# A nanobody on the helical face of a diphosphokinase

The binder covers a mostly helical patch of 2-amino-4-hydroxy-6-hydroxymethyldihydropteridine diphosphokinase, a folate-pathway enzyme, here from the Terrabacteria group. The patch combines hydrophobic side chains, exposed glycines and several charged residues. All structures and changes in binding described here are predictions, not measurements.

Target sequence: MNDILLSMGSNLGNRYENLQTAVSELQGFSKIIRRSSIYDTVPWGYLDQPHFLNQAIAIQTKLKPLELLIQLKGIEKKIGRQNTFRYGPRILDIDILFFNDLIKKTPELTIPHPSLHERAFVLIPLVEIAPDFYHPVFKKTVRELCGSISNEGVTLYRQGKTLNNNWKMR

Starting nanobody: QVQLVESGGGLVQPGGRLRLSCAASGFTSKIYSMQWYRQSPGTERELVAAIYINIGFTDYGDSVKGRFTISRDNAKTTVYLEMNSLKPEDTATYYCSAITEEGEYWGRGTQVTVSS

Backbone model:
């Protein structure tokens, strides 16, 4: 059984429903362990686009990294096509942040995610659900990484459900 | 014994059609998705089509979209690839794969050759 931390983002269509549908579809191959609150975030990089909604999710699955990536891509494409043909195929991004303590660097997949430590829209939701998790490369907790960034442009959109009663971090 | 067995490959002229089959047997765990990949000599293996059983969705690589169709016979646990309007660049070994609760499985492949 593998422990995975995901980041999800949507900036097209019904952004909230896209995230909720993605969580539901994740249950087809994984167990949802924790969900962060949902945050409204300003676009990173190209500023002339709609605001994102962002959320972090902790899951468990038996799938290996590339097997998991295939299932996540399936969810992204399904949600992109269900919402509208007028906007094109993609309205949801799901990123693998961590896969256990694995360090993997291939053309298809880099774990831990190569930019997570720079991105408030990733770290702020993530610190809510995994504050004491160590980054296997930087040897810092998510809390420590989050303390090194500005929270400008990241605001609470929807308070998350009460975290499950599993008070022990993996 | 878990097996995936591809069939239906062969030699066909440009513009022709073929139907590939992938027969799945011995699976006792939930199948999440089944895929067709292809590989030409000297190239990387590429995704051709996927059927995501767990989420009810099918998808295709850009180079085959509109020409190929993936489908499934639930009663036989067989997945098909209908290939129409075949081109010489479709020449490759075609592999079936399945992602299940217990991991990923691959078939041995079937050769498709498109030439005049």
């Amino acid at each position: 059984m593998n422990d995975i931390l995901l980041s999800m983002g949507s900036n097209l269509g019904n952004r909230y429903e896209n995230l909720q549908t993605a969580v539901s579809e994740l249950q087809g191959f994984s167990k949802i362990i924790r969900r962060s609150s949902i945050y409204d975030t300003v676009p990173w990089g190209y500023l002339d686009q709609p605001h994102f909604l962002n959320q972090a999710i902790a899951i468990q699955t038996k799938l290996k990294p590339l097997e998991l990536l295939i299932q996540l891509k399936g969810i992204e494409k399904k949600i992109g096509r269900q919402n509208t043909f007028r906007y094109g195929p993609r309205i949801l991004d799901i990123d693998i942040l961590f896969f256990n303590d694995l360090i993997k660097k291939t053309p298809e997949l880099t774990i831990p995610h190569p930019s997570l430590h720079e991105r408030a829209f990733v770290l702020i939701p993530l610190v809510e659900i995994a504050p004491d998790f160590y980054h296997p490369v930087f040897k810092k907790t998510v809390r420590e990484l989050c303390g090194s960034i500005s929270n400008e442009g990241v605001t609470l959109y929807r308070q998350g459900k009460t975290l499950n009663n599993n008070w022990k971090m993996r | 014994q878990v097996q995936l067995v591809e069939s239906g490959g062969g030699l066909v002229q440009p513009g022709g059609r073929l139907r590939l089959s992938c027969a799945a047997s011995g699976f006792t765990s939930k199948i999440y998705s089944m895929q067709w990949y292809r590989q030409s000599p000297g190239t990387e293996r590429e995704l051709v089509a996927a059927i995501y059983i767990n989420i009810g969705f099918t998808d295709y690589g850009d180079s085959v979209k509109g020409r190929f169709t993936i489908s499934r016979d639930n009663a036989k646990t067989t997945v098909y690839l209908e290939m129409n309007s075949l081109k010489p660049e479709d020449t490759a070994t075609y592999y079936c794969s399945a992602i299940t609760e217990e991991g990923e499985y691959w078939g041995r492949g079937t050769q498709v050759t498109v030439s005049s």

Numbering is sequential along each chain rather than by an antibody scheme. Each mutant is built on and compared with the current lead, initially the starting nanobody.

## CDR1 and the flanks of CDR2

With Y52A/D59E, computed binding goes down sharply. In the current lead, the binder's Y52 lies against target I70 and G74 and hydrogen-bonds to the I70 backbone, while its D59 forms a salt bridge with target K77. Alanine removes the ring and hydroxyl, and glutamate lengthens the acid. The mutant cannot be placed reliably, and either substitution could be responsible.

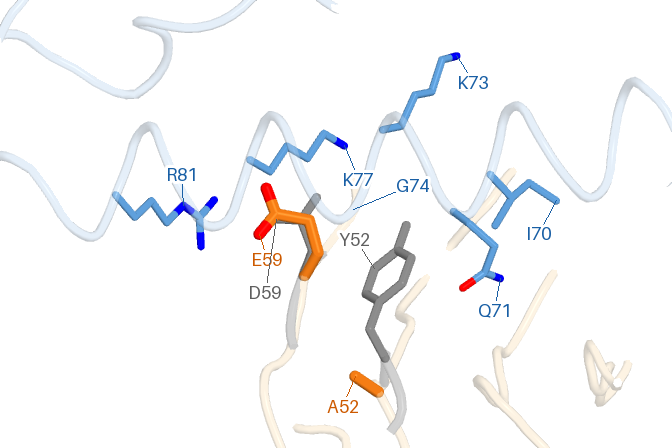
Y52A/D59E laid onto the earlier pose near target I70, G74 and K77, with old side chains gray, new ones orange and target residues blue. Only one of the repeated predictions is pictured each time, with dashes for its possible hydrogen bonds; the text counts only contacts that most of the models share.

Y32S has a large negative predicted effect. The binder's Y32, in CDR1, rests on target F29 and L63, and with serine no dependable pose emerges. A small polar side chain probably cannot cover this hydrophobic pair.

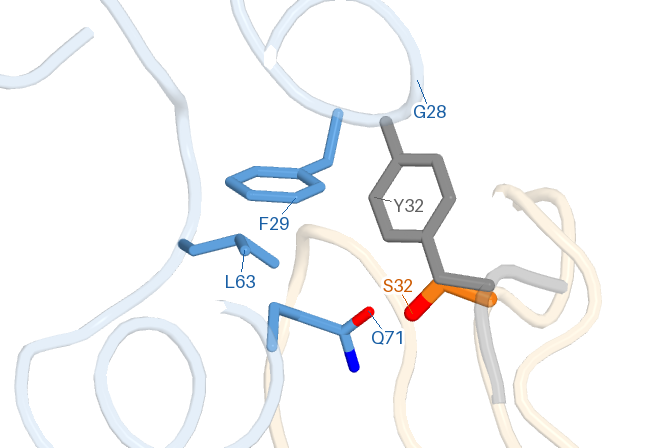
Y32S beside target F29 and L63.

For S33G/T100L, the modelled interaction gets much weaker. Glycine removes the hydrogen bond from the binder's S33 to target Q71, and leucine enlarges a CDR3 residue that only grazes target L63. With the pose uncertain, a lost bond cannot be distinguished from crowding.

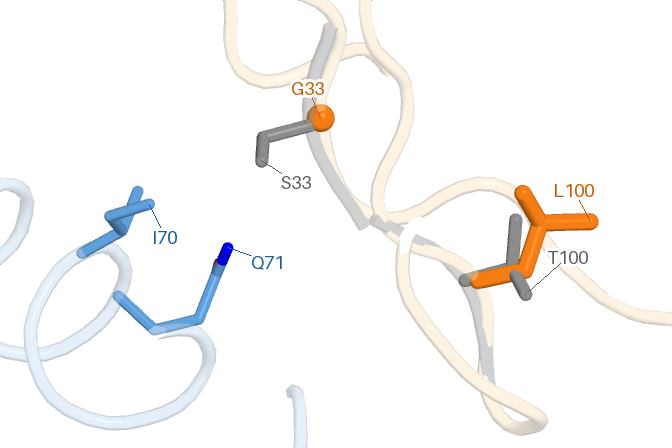
S33G/T100L laid onto the earlier pose near target I70 and Q71.

D59F sends computed binding far down. Phenylalanine cannot replace the salt bridge to target K77, and the binder finds no convincing placement. This single substitution suggests that the acid matters, though the ring's bulk may also hurt.

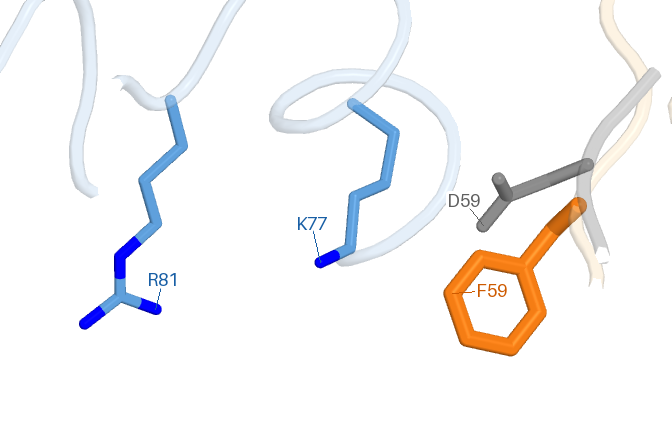
D59F beside target K77 and R81.

The predicted effect of Y32D/Y52I is strongly negative. Aspartate brings charge to the position facing target F29 and L63, while isoleucine cannot hydrogen-bond to the target's I70 backbone as tyrosine does. Both are plausible liabilities, but no trustworthy pose results.

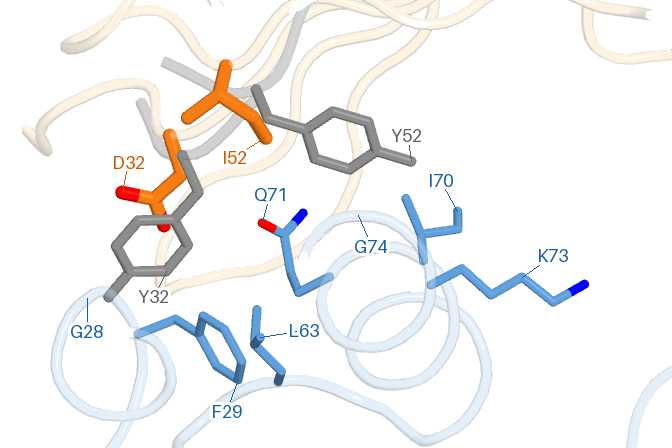
Y32D/Y52I laid onto the earlier pose near target F29, L63, I70 and G74.

## The middle of CDR2 and its neighboring loops

With G56Y/E102D, computed binding goes up. Binder position 56 has no consistent contact as glycine or tyrosine, and shortening the CDR3 acid at 102 loses its salt bridge to target K62. The contacts do not explain the gain, and neither substitution can be credited alone. Both are carried into the current lead.

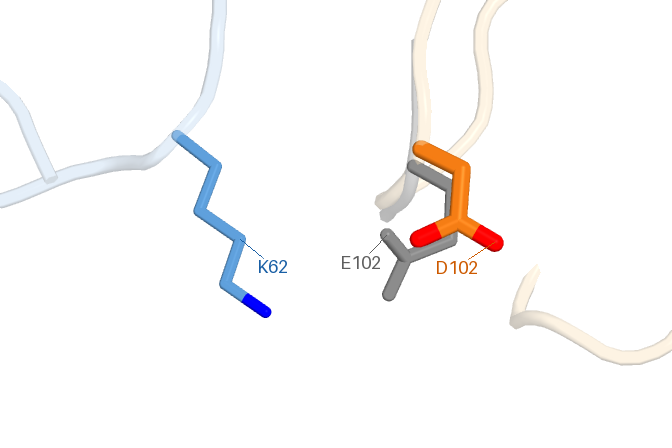
E102D beside target K62.

S33P/I55W makes the modelled interaction far weaker. The binder's I55 fits against target E25, G74, I75 and K78, with a backbone hydrogen bond to K78. Tryptophan may be too large there, while proline removes the hydroxyl that bonds to target Q71 and constrains CDR1. The mutant's placement is unresolved, so these remain possibilities.

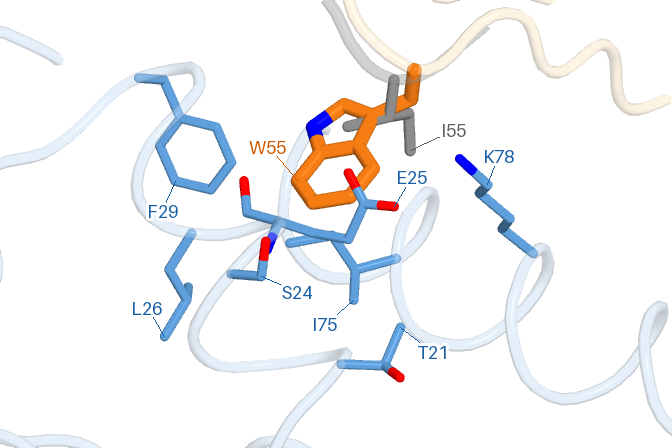
I55W laid onto the earlier pose near target E25, I75 and K78.

For N54V, the predicted effect is positive. The binder's asparagine hydrogen-bonds to target Q71, whereas valine sits against target G28. Next door, the binder's I55 stops packing against target K78 but keeps its backbone bond. Glycine leaves the helix surface exposed, and covering it with a compact nonpolar group may be worth more than a hydrogen bond that competes with water. V54 joins the current lead.

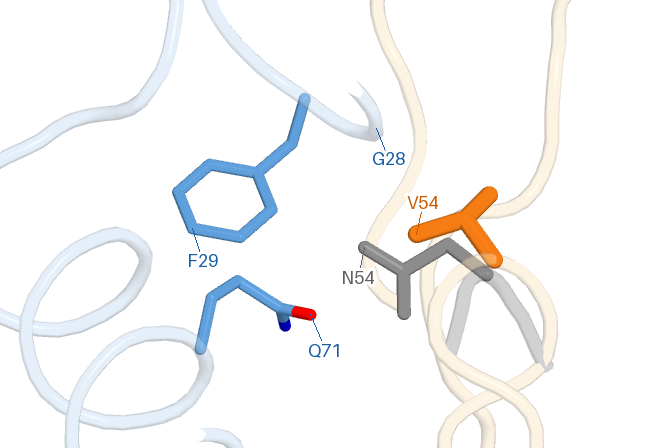
N54V beside target G28, F29 and Q71.

## The hydrophobic pair and the charged edges

Y32F/E104Q makes the modelled interaction weaker. Phenylalanine still covers target F29 and L63. Glutamine keeps the packing and backbone hydrogen bond that the binder's E104 makes with target E67, and removes the like-charge pairing. Elsewhere, the binder's Y52 gains contact with target Q71, and its F57 loses contact with target R81. These shifts do not clearly explain the decline, but removing an apparent repulsion does not guarantee a better design.

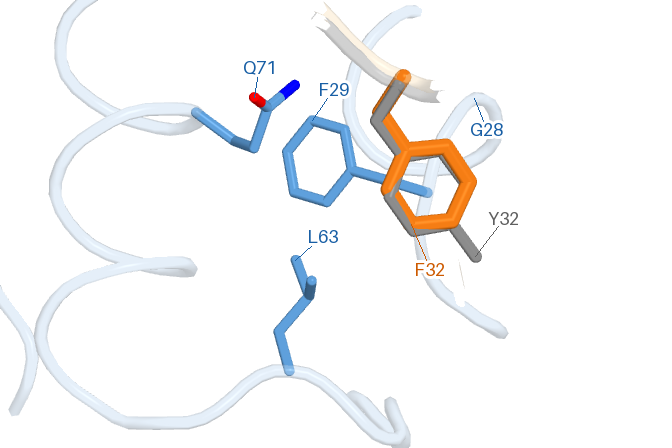
Y32F beside target F29 and L63.

Computed binding drops steeply with Y32R/E104P. Arginine brings a flexible, charged side chain to target F29 and L63. Proline has no backbone NH and restricts the loop, which could disrupt the hydrogen bond to target E67. There is no reliable pose in which to check either idea.

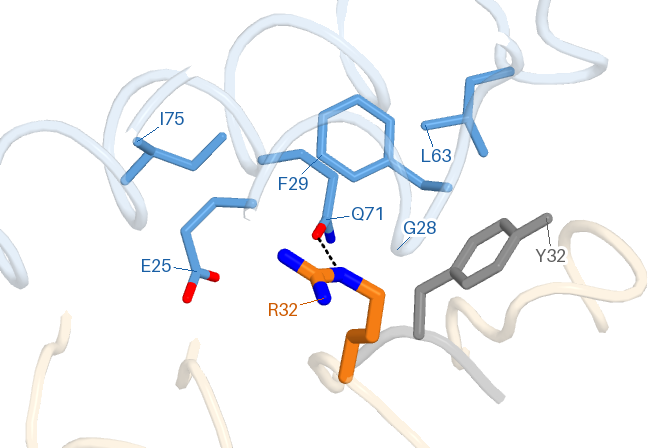
Y32R near target F29, L63 and Q71.

S33E/D59T has a strongly negative predicted effect. A long acid replaces the small serine facing target Q71, and neutral threonine cannot form a salt bridge with target K77. The pose becomes uncertain, and the two effects cannot be separated.

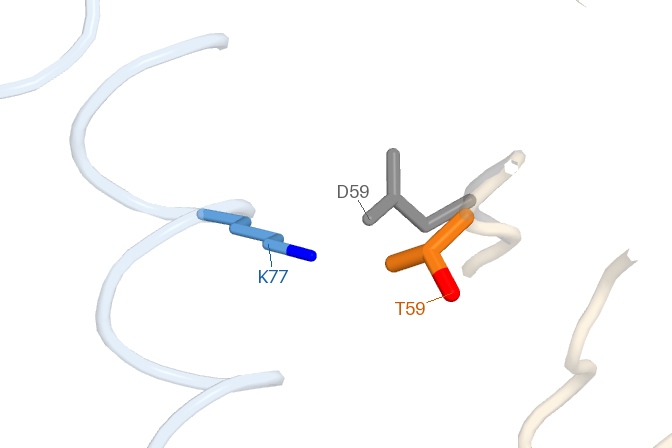
D59T laid onto the earlier pose beside target K77.

With F57L, the modelled interaction gets much weaker. In the current lead, the binder's F57 lies across target K77, K78 and R81. Leucine keeps the latter two and reaches target G74, but loses K77. A flat aromatic ring probably suits these long, positively charged side chains better than a branched aliphatic group does.

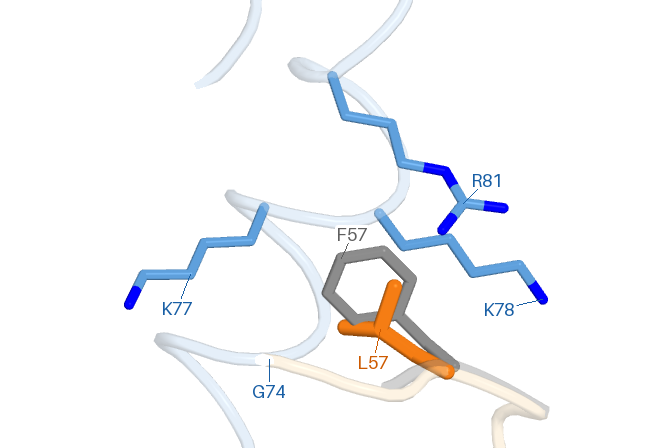
F57L among target G74, K77, K78 and R81.

## CDR3 and the outer contacts

E101G brings computed binding down substantially. Binder position 101 only brushes target K62, before and after, while the binder's Y52 and I55 gain contacts with target Q71 and F29, respectively. The contacts do not account for the loss, though glycine may loosen CDR3 or remove a useful charge near the lysine.

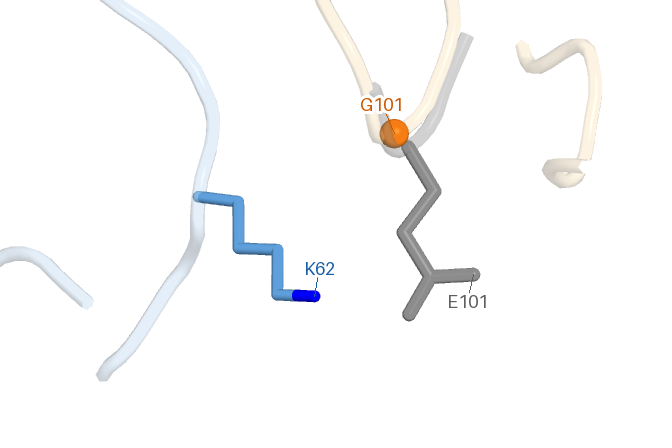
E101G near target K62.

The predicted effect of G103R is large and negative. Arginine might seem a natural partner for target E67, but like the glycine it hardly reaches that residue, and no salt bridge forms. The only added contact, from the binder's Y52 to target Q71, explains little. The loop may depend on glycine's backbone freedom.

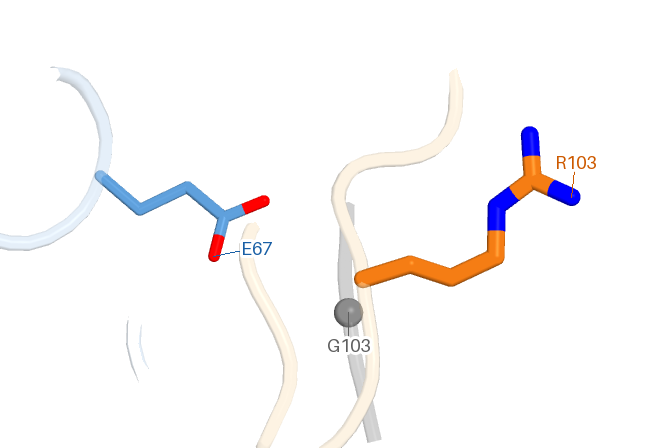
G103R near target E67.

For D59G/E101L, computed binding falls a long way. Glycine removes the salt bridge to target K77, and leucine removes the acid near target K62. No credible pose is found, and since each position has already proved sensitive alone, both may contribute.

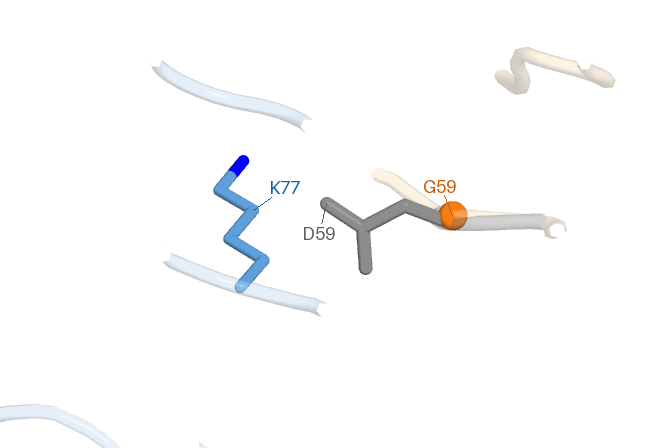
D59G laid onto the earlier pose beside target K77.

Y32E/F57I makes the modelled interaction weaker. The binder adopts a different pose: residue 32 leaves target F29 and L63 for target M1, and residue 57 leaves target K77, K78 and R81 for target R34 and A130. Losing both rings probably undermines the original fit, so the new contacts say little about this patch.

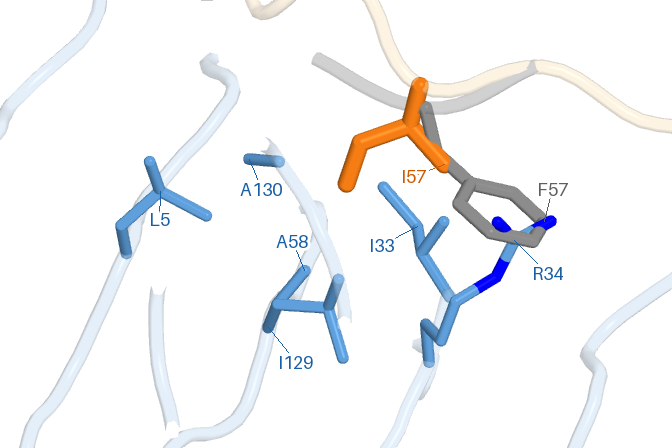
F57I near target R34 and A130, with the old binder laid onto the new pose.

## The interface as a whole

The best design carries N54V/G56Y/E102D. Its computed binding is far above that of the start, and its interface is predicted with confidence.

Final nanobody: QVQLVESGGGLVQPGGRLRLSCAASGFTSKIYSMQWYRQSPGTERELVAAIYIVIYFTDYGDSVKGRFTISRDNAKTTVYLEMNSLKPEDTATYYCSAITEDGEYWGRGTQVTVSS

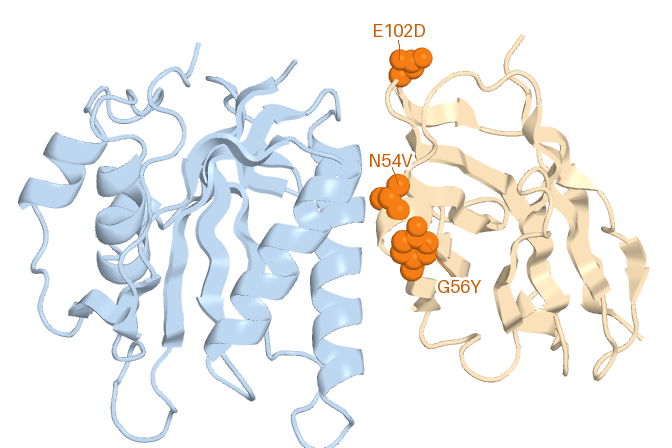
The final complex, with the target pale blue, the binder pale orange and side chains that differ from the start as orange spheres.

The predictions favor aromatic rings at binder position 32, over target F29 and L63, and at 57, across target K77, K78 and R81. They also favor a short acid at 59 to pair with target K77 and a compact hydrophobe at 54 against target G28.

The binder's S33, Y52, I55 and E104 supply hydrogen bonds and packing and look worth keeping, although each is changed only in paired substitutions. Its I99, against target E67 and I70, is untested. Y56 and D102 are favored together, for unclear reasons.

The predictions argue against shrinking the aromatic contacts, replacing the binder's D59, or treating its E101 and G103 as free to vary just because they make so little contact with the target.